Student: The target is an excisionase family DNA-binding protein from Micrococcales.

Target sequence: MTVEPATPAYPHGSDAEMARDALKVLRRAVDSHTDPRQPVEMTVADGGHLEMPGPAAELMIRILGKMAAGQGVTVIPMNAELSTQQAADLLNVSRPYLVRLLESGQIEFRKVGTHRRVMAESLYDYKRRALVAQKDAADELSALGQEMGLI

Starting minibinder: MSAKEKLEALKQRFLRALRTYVLQIPYKGEDVDPDRIDERMAEAVYRPDGFKEFVELVDIVLENSGNPEALKPKLEIVKAFYRKLKELEAQ

Folding the sequences together gives this model.
């Protein structure tokens, strides 16, 4: 299923303050759980009752934290397909560099006419692998420094 | 292990870690070519006059990174490792 990525949401006016207050309440509710997958129950002002899945509550906590800091937030579903420019922006790389990642097989894509559609799940998997590899490389450089007496 | 073998092992470890670190940096420059950067790293480690290639590599990385201020102190540490490696090579 192809899903359009959401437009970034930016806090305005009192949104950051409201997010901070909401974050305190939601974090307290989640922190009272022994199992982080346990649902969070909520009642809305019109009396509606709902249960928020634990994973969704954790995501909401991250969203509210960013908004409380005055930052914009974008949520991308795992089944989304992205343009090459959107994918490059998410990785913070140039579009030509992203295309090389696609053509080398490191990130999955499909062609639609002359356009490439980047699979969001594969993009996030690459991003995760790249972060781990970069950390491991930094650790190895540190170890080499110790071996060469540069601590 | 001989001193020559120890130096070769250090060069291989340094190049491998350098490649992994540098090629995973998020680059914003449109002229960044990963294959060209990879060639510069190999030349810097193995050419006798590789210091010039290493300086050019650092300049390219900093000029094309989205966050050069975060990279500068790390690259200075890498430069110190490189310089030590070349001192050992000259002995």
């Amino acid at each position: 299923m192809t899903v359009e990525p959401a437009t970034p949401a930016y806090p305005h006016g009192s949104d950051a303050e409201m997010a901070r207050d909401a974050l305190k309440v939601l974090r307290r509710a989640v922190d009272s759980h022994t199992d982080p997958r346990q649902p969070v129950e909520m009642t809305v002002a019109d009396g509606g009752h709902l249960e928020m899945p634990g994973p969704a509550a954790e995501l909401m906590i991250r969203i509210l934290g960013k908004m409380a800091a005055g930052q914009g937030v974008t949520v991308i579903p795992m089944n989304a397909e992205l343009s090459t420019q959107q994918a490059a922006d998410l990785l913070n790389v140039s579009r030509p560099y992203l295309v090389r990642l696609l053509e080398s097989g490191q990130i999955e894509f499909r062609k639609v006419g002359t356009h490439r559609r980047v699979m969001a799940e594969s993009l996030y998997d690459y991003k995760r692998r790249a972060l781990v590899a970069q950390k491991d490389a930094a650790d190895e450089l540190s170890a080499l420094g110790q071996e060469m007496g540069l601590i | 292990m001989s001193a020559k073998e120890k130096l070769e092992a250090l060069k291989q470890r340094f190049l491998r870690a350098l490649r992994t670190y540098v090629l995973q940096i998020p680059y914003k420059g449109e002229d960044v070519d990963p294959d060209r950067i990879d060639e510069r790293m190999a030349e810097a480690v193995y050419r006798p006059d590789g210091f010039k290639e290493f300086v050019e590599l650092v300049d390219i990385v900093l000029e094309n990174s989205g966050n050069p201020e975060a990279l500068k102190p790390k690259l200075e540490i890498v430069k110190a490792f490189y310089r030590k490696l070349k001192e050992l090579e000259a002995q």

Tutor: All structures and effects on binding here are computed predictions, presumably reasonable but not measured.

Student: Do the binder mutations D35E, I77L and F81I impair binding?

Tutor: No, predicted binding improves, and this variant becomes the parent. E35 on helix 2 gains a salt bridge to target R100. On helix 4, L77 gains contact with target L141 and I151, while I81 keeps target M148 and L150 and trades G145 for L141. Better hydrophobic packing may help, but no mutation can be credited alone.

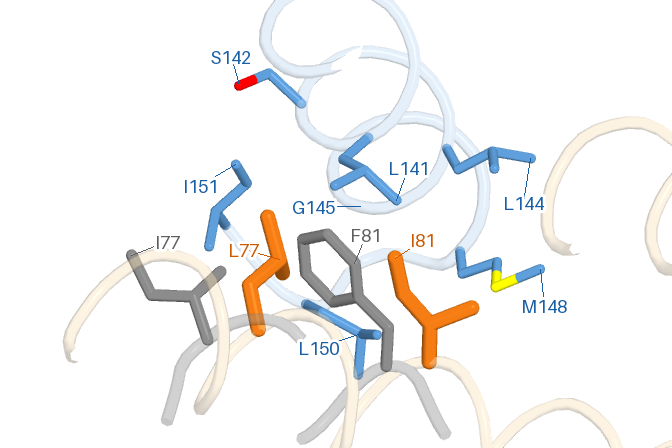
F81I and I77L, with old side chains gray, new ones orange, and target residues including L141, M148, L150 and I151 blue. The close-ups each come from a single predicted structure, whose polar contacts are dashed; the text counts only contacts that most of the models share.

Student: What do P26Y and I81L do to affinity?

Tutor: They leave predicted affinity about the same, so the parent stays. In the binder's loop, Y26 reaches target V93 and S94, where proline had no steady contact. L81 adds target L144, but binder F14 loses it, so gains and losses may cancel.

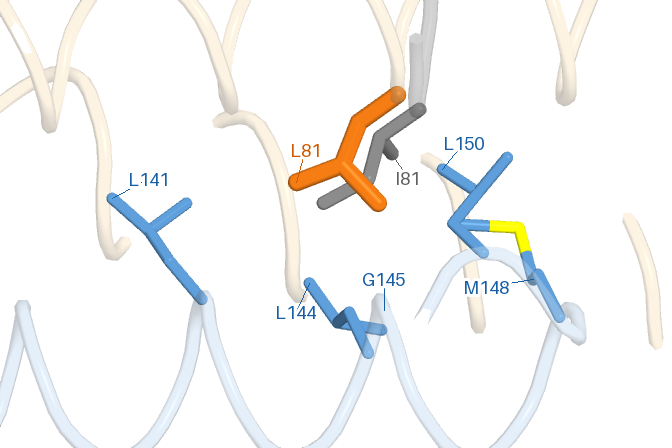
I81L beside target L141, L144, M148 and L150.

Student: Is combining Y21P, L23F and L77I neutral for binding?

Tutor: No, it's predicted to be detrimental. Y21 on helix 1 lies against target Q134, A137 and L141 and hydrogen-bonds to the A138 backbone; proline reaches only target A130 and may distort the helix. F23 loses a backbone hydrogen bond to target Y97, and I77 loses target L141.

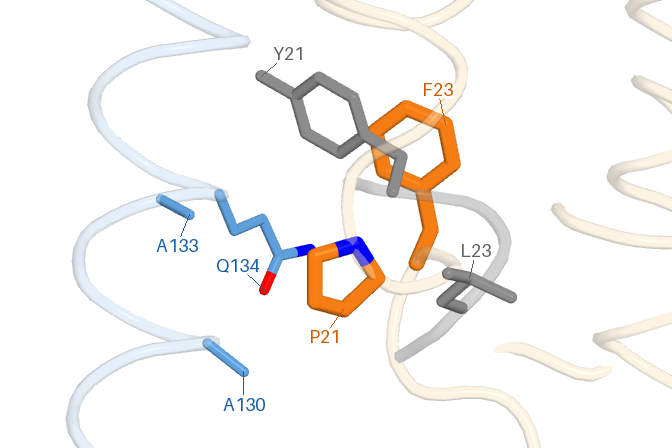
Y21P and L23F, with the old binder overlaid on the new pose, near target A130, A133 and Q134.

Student: Does K74T impair binding?

Tutor: No, modelled binding is left essentially intact, and the parent keeps K74. This helix 4 lysine rests on target A138, whereas threonine only grazes target L141. That suggests the A138 contact contributes little.

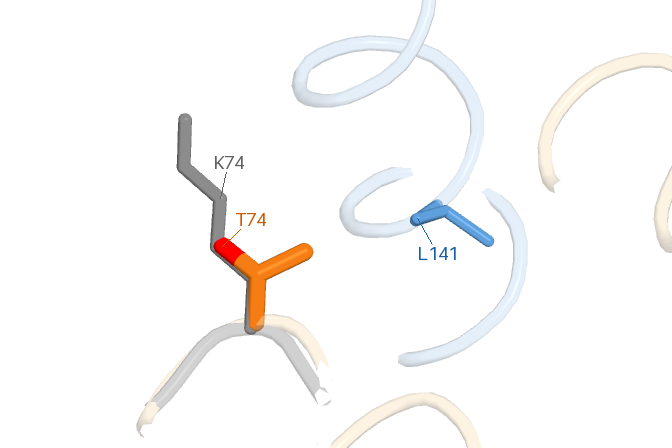
K74T near target L141, with the old binder overlaid on the new pose.

Student: How do T20K and E35D affect affinity?

Tutor: They raise predicted affinity, and both are carried forward. T20 sat against target A133 and A137; lysine instead forms a salt bridge with target E140. Back as aspartate, binder position 35 hardly reaches target R100, while the loop regains hydrogen bonds to target N92 and S94. A positive charge plausibly suits this acidic target helix.

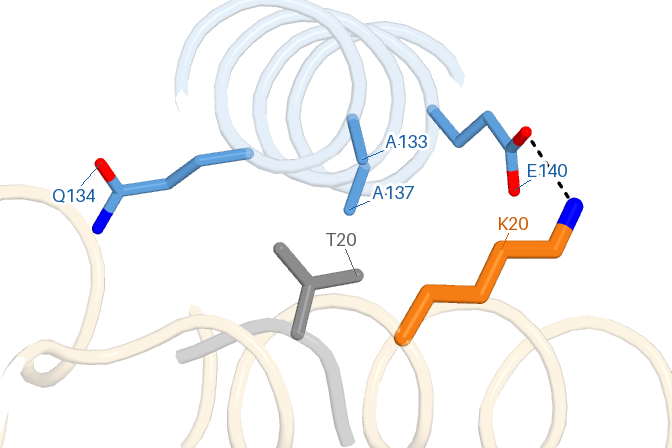
T20K beside target A133, A137 and E140.

Student: Are L18I, K84R and L85D neutral together?

Tutor: No, they're predicted to be severely detrimental. In the parent, L18 only brushes target L141, K84 lies against target M148 and L150, and L85 also meets M148. The variant cannot be placed reliably, so its contacts are unknown. Putting aspartate beside a hydrophobic methionine is one possible cause.

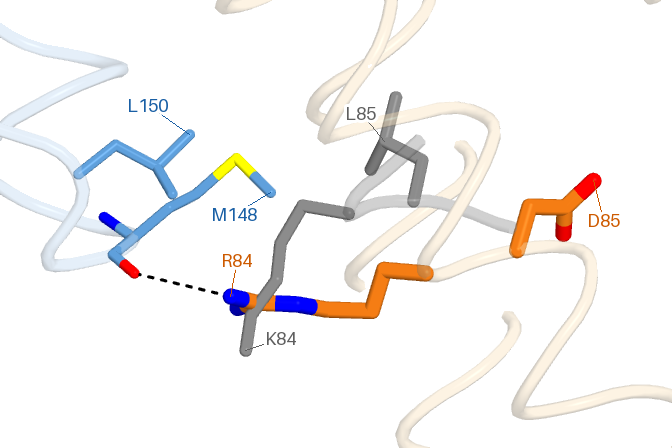
K84R and L85D beside target M148 and L150.

Student: Do R13S and L18F impair binding?

Tutor: Yes, predicted binding is greatly impaired. On helix 1, S13 still touches target L144 but loses arginine's salt bridge to target E147. F18, like the leucine, scarcely meets target L141. The lost charge pair may be responsible, though the larger ring could also disturb the binder's own packing.

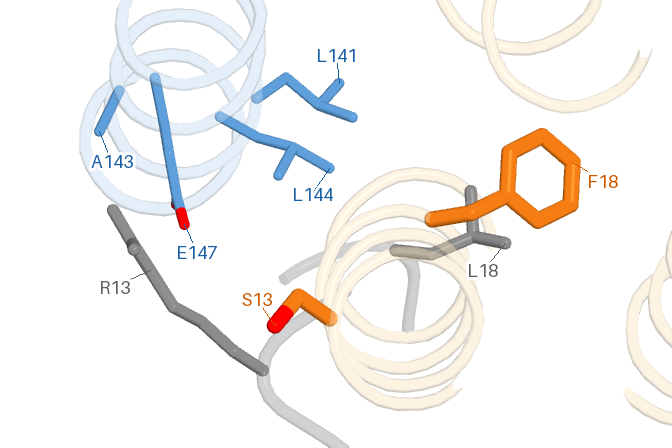
R13S and L18F near target L141, L144 and E147.

Student: What happens to affinity with P34S, D35W and L85F?

Tutor: It is predicted to fall. S34 gives up proline's contact with target Y97, although W35 now lies against target Y97 and R100. F85 keeps target M148. Elsewhere, binder K20 loses its salt bridge to target E140. The added aromatic surface apparently fails to offset the losses.

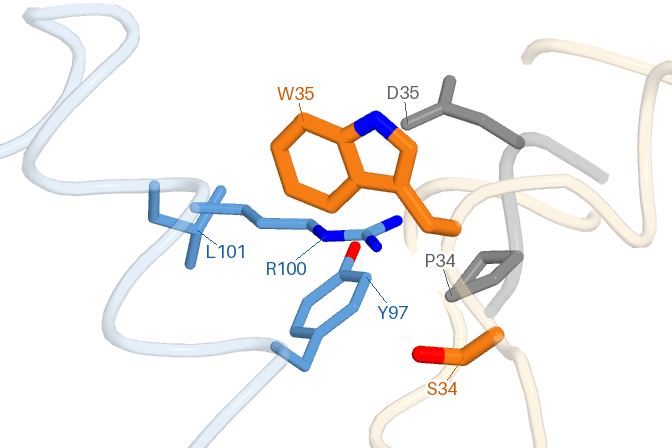
D35W and P34S near target Y97 and R100, with the old binder overlaid on the new pose.

Student: Is E30G a neutral change?

Tutor: No, computed binding is much worse. E30 in the loop rests on target P96, and glycine loses that contact. Binder Y27, K28 and G29 also lose their existing hydrogen bonds to target S94 and N92, with Y27 switching to target N92 and K28 to target D89. Glycine's flexibility may let the loop slip into a poorer arrangement.

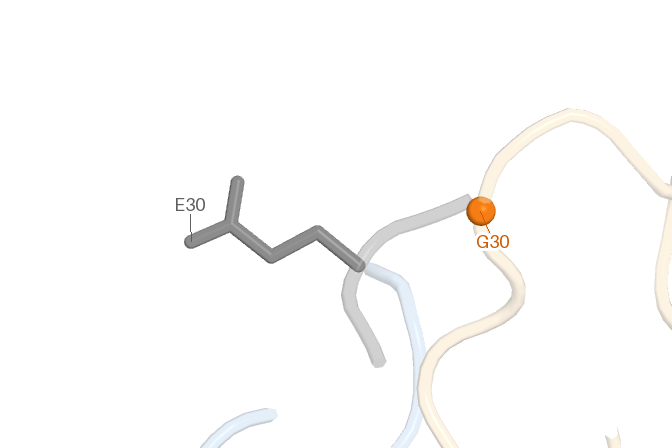
E30G, with the old binder overlaid on the new pose and no target residue close enough to draw.

Student: Does Q24S weaken binding?

Tutor: No, it improves predicted binding and joins the parent. On helix 1, serine keeps target A133 and Q134 but gives up A130. Binder K20 now settles against target A133 and A137 and forms a salt bridge with D136. The smaller side chain may give that lysine room.

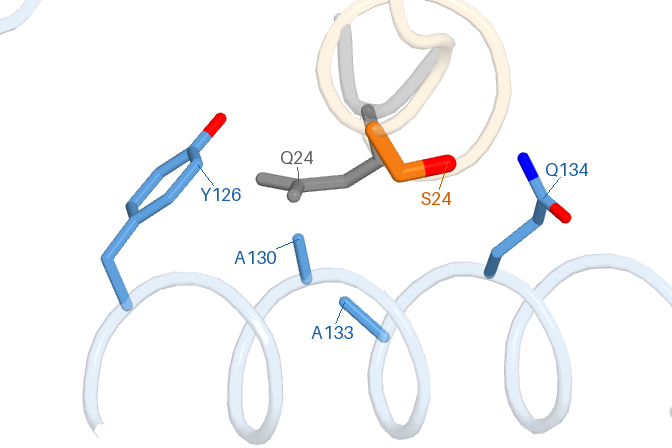
Q24S beside target A130, A133 and Q134.

Student: What do R13D and L23V do to affinity?

Tutor: They sharply reduce predicted affinity. D13 replaces the salt bridge to target E147 with a nearby like charge, which probably repels it. V23, like leucine, only skims target Y97. Binder K20 also loses target A133, D136 and A137. Both variants lacking R13 fare badly, though neither isolates it.

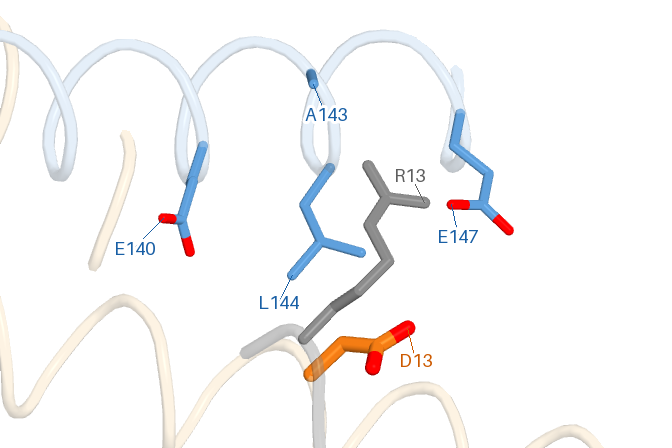
R13D near target E140, L144 and E147.

Student: Is the combination of K20Y, Y21T and K74N neutral?

Tutor: No, it's expected to harm binding greatly. Y20 loses the salt bridge to target D136. T21 only brushes target A137 and L141, where tyrosine covered a broad patch. N74 loses lysine's packing against target A138 and L141 and its hydrogen bond to S142. The binder seems to loosen along this target helix, with the blame hard to divide.

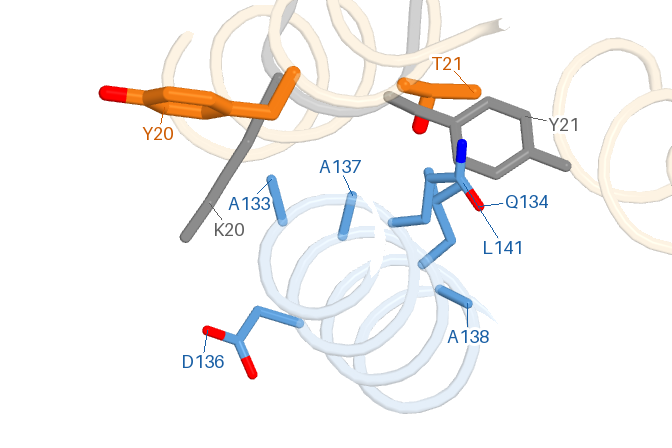
Y21T and K20Y near target Q134, D136, A137 and L141.

Student: Does G66S impair binding?

Tutor: No, predicted binding is about the same, and G66 stays. This loop glycine hardly meets target N92, while serine touches it and hydrogen-bonds to its backbone. The new bond may do little more than replace one to water.

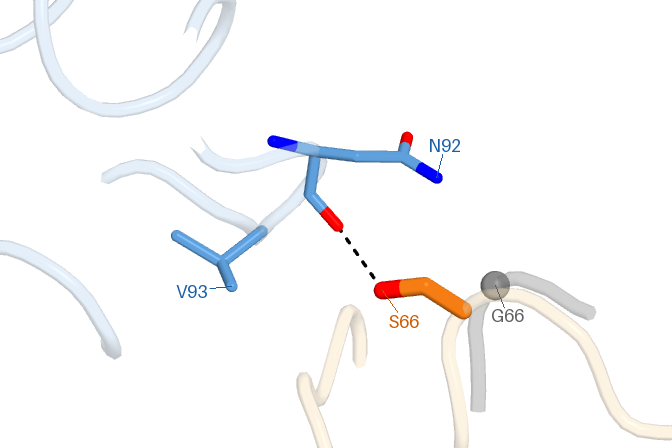
G66S beside target N92 and V93.

Student: How does affinity respond to F14D and D33G?

Tutor: Computed affinity drops. F14 on helix 1 covers target L141 and L144; aspartate keeps only L144 and brings charge to a hydrophobic patch. In the loop, G33 loses aspartate's salt bridge to target R100. Either could account for the decline.

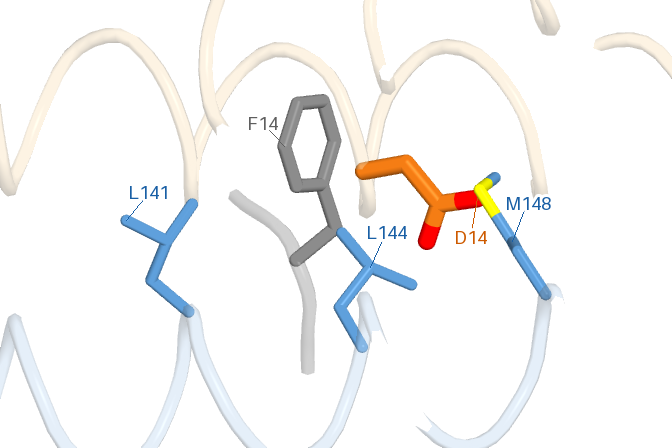
F14D near target L141, L144 and M148.

Student: Is Y27F neutral as far as binding goes?

Tutor: No, it's predicted to be detrimental. Both loop residues lie against target Y97 and share a backbone hydrogen bond with target S94, so their own contacts don't explain it. Binder K28 loses target V93 and binder L77 loses target L141, hinting at an indirect role for the hydroxyl.

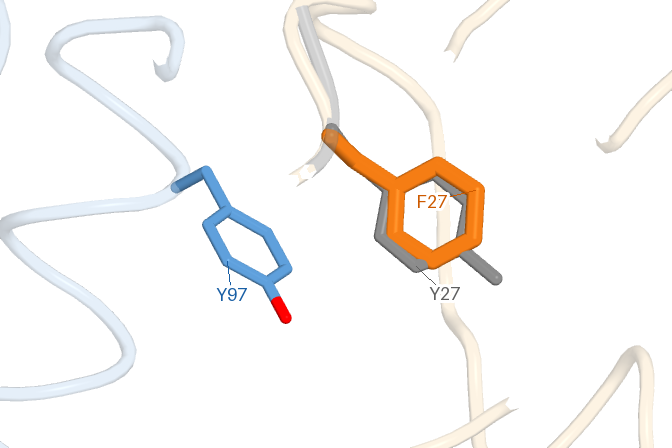
Y27F beside target Y97.

Student: Which design is best overall?

Tutor: The Q24S variant, which also carries T20K, I77L and F81I, with position 35 back at aspartate. Its predicted binding is far better than the starting design's, and its interface is modelled with confidence.

Final sequence: MSAKEKLEALKQRFLRALRKYVLSIPYKGEDVDPDRIDERMAEAVYRPDGFKEFVELVDIVLENSGNPEALKPKLELVKAIYRKLKELEAQ

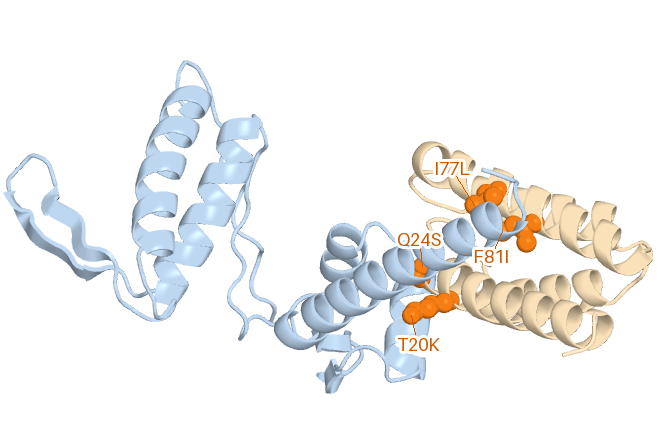
The final complex, with the target pale blue, the binder pale orange, and side chains that differ from the start as orange spheres.

Student: What does this target want from a binder?

Tutor: The predictions favor hydrophobic cover for target L141, L144, M148, L150 and I151, supplied by binder F14, A17, Y21, L77, V78, I81 and L85. Around that patch they favor complementary charges: binder R13 for target E147, binder K20 for target D136, and binder D33 and D35 for target R100. They also prefer a small serine at binder position 24, with binder Y27, E30 and P34 against target S94, P96 and Y97.

They disfavor glycine at binder position 30 and phenylalanine at 27. Judging from combined mutations, they also disfavor aspartate at 13, 14 or 85, and proline or threonine at 21. Extra contacts at the edge, as from binder S66, need not improve predicted binding.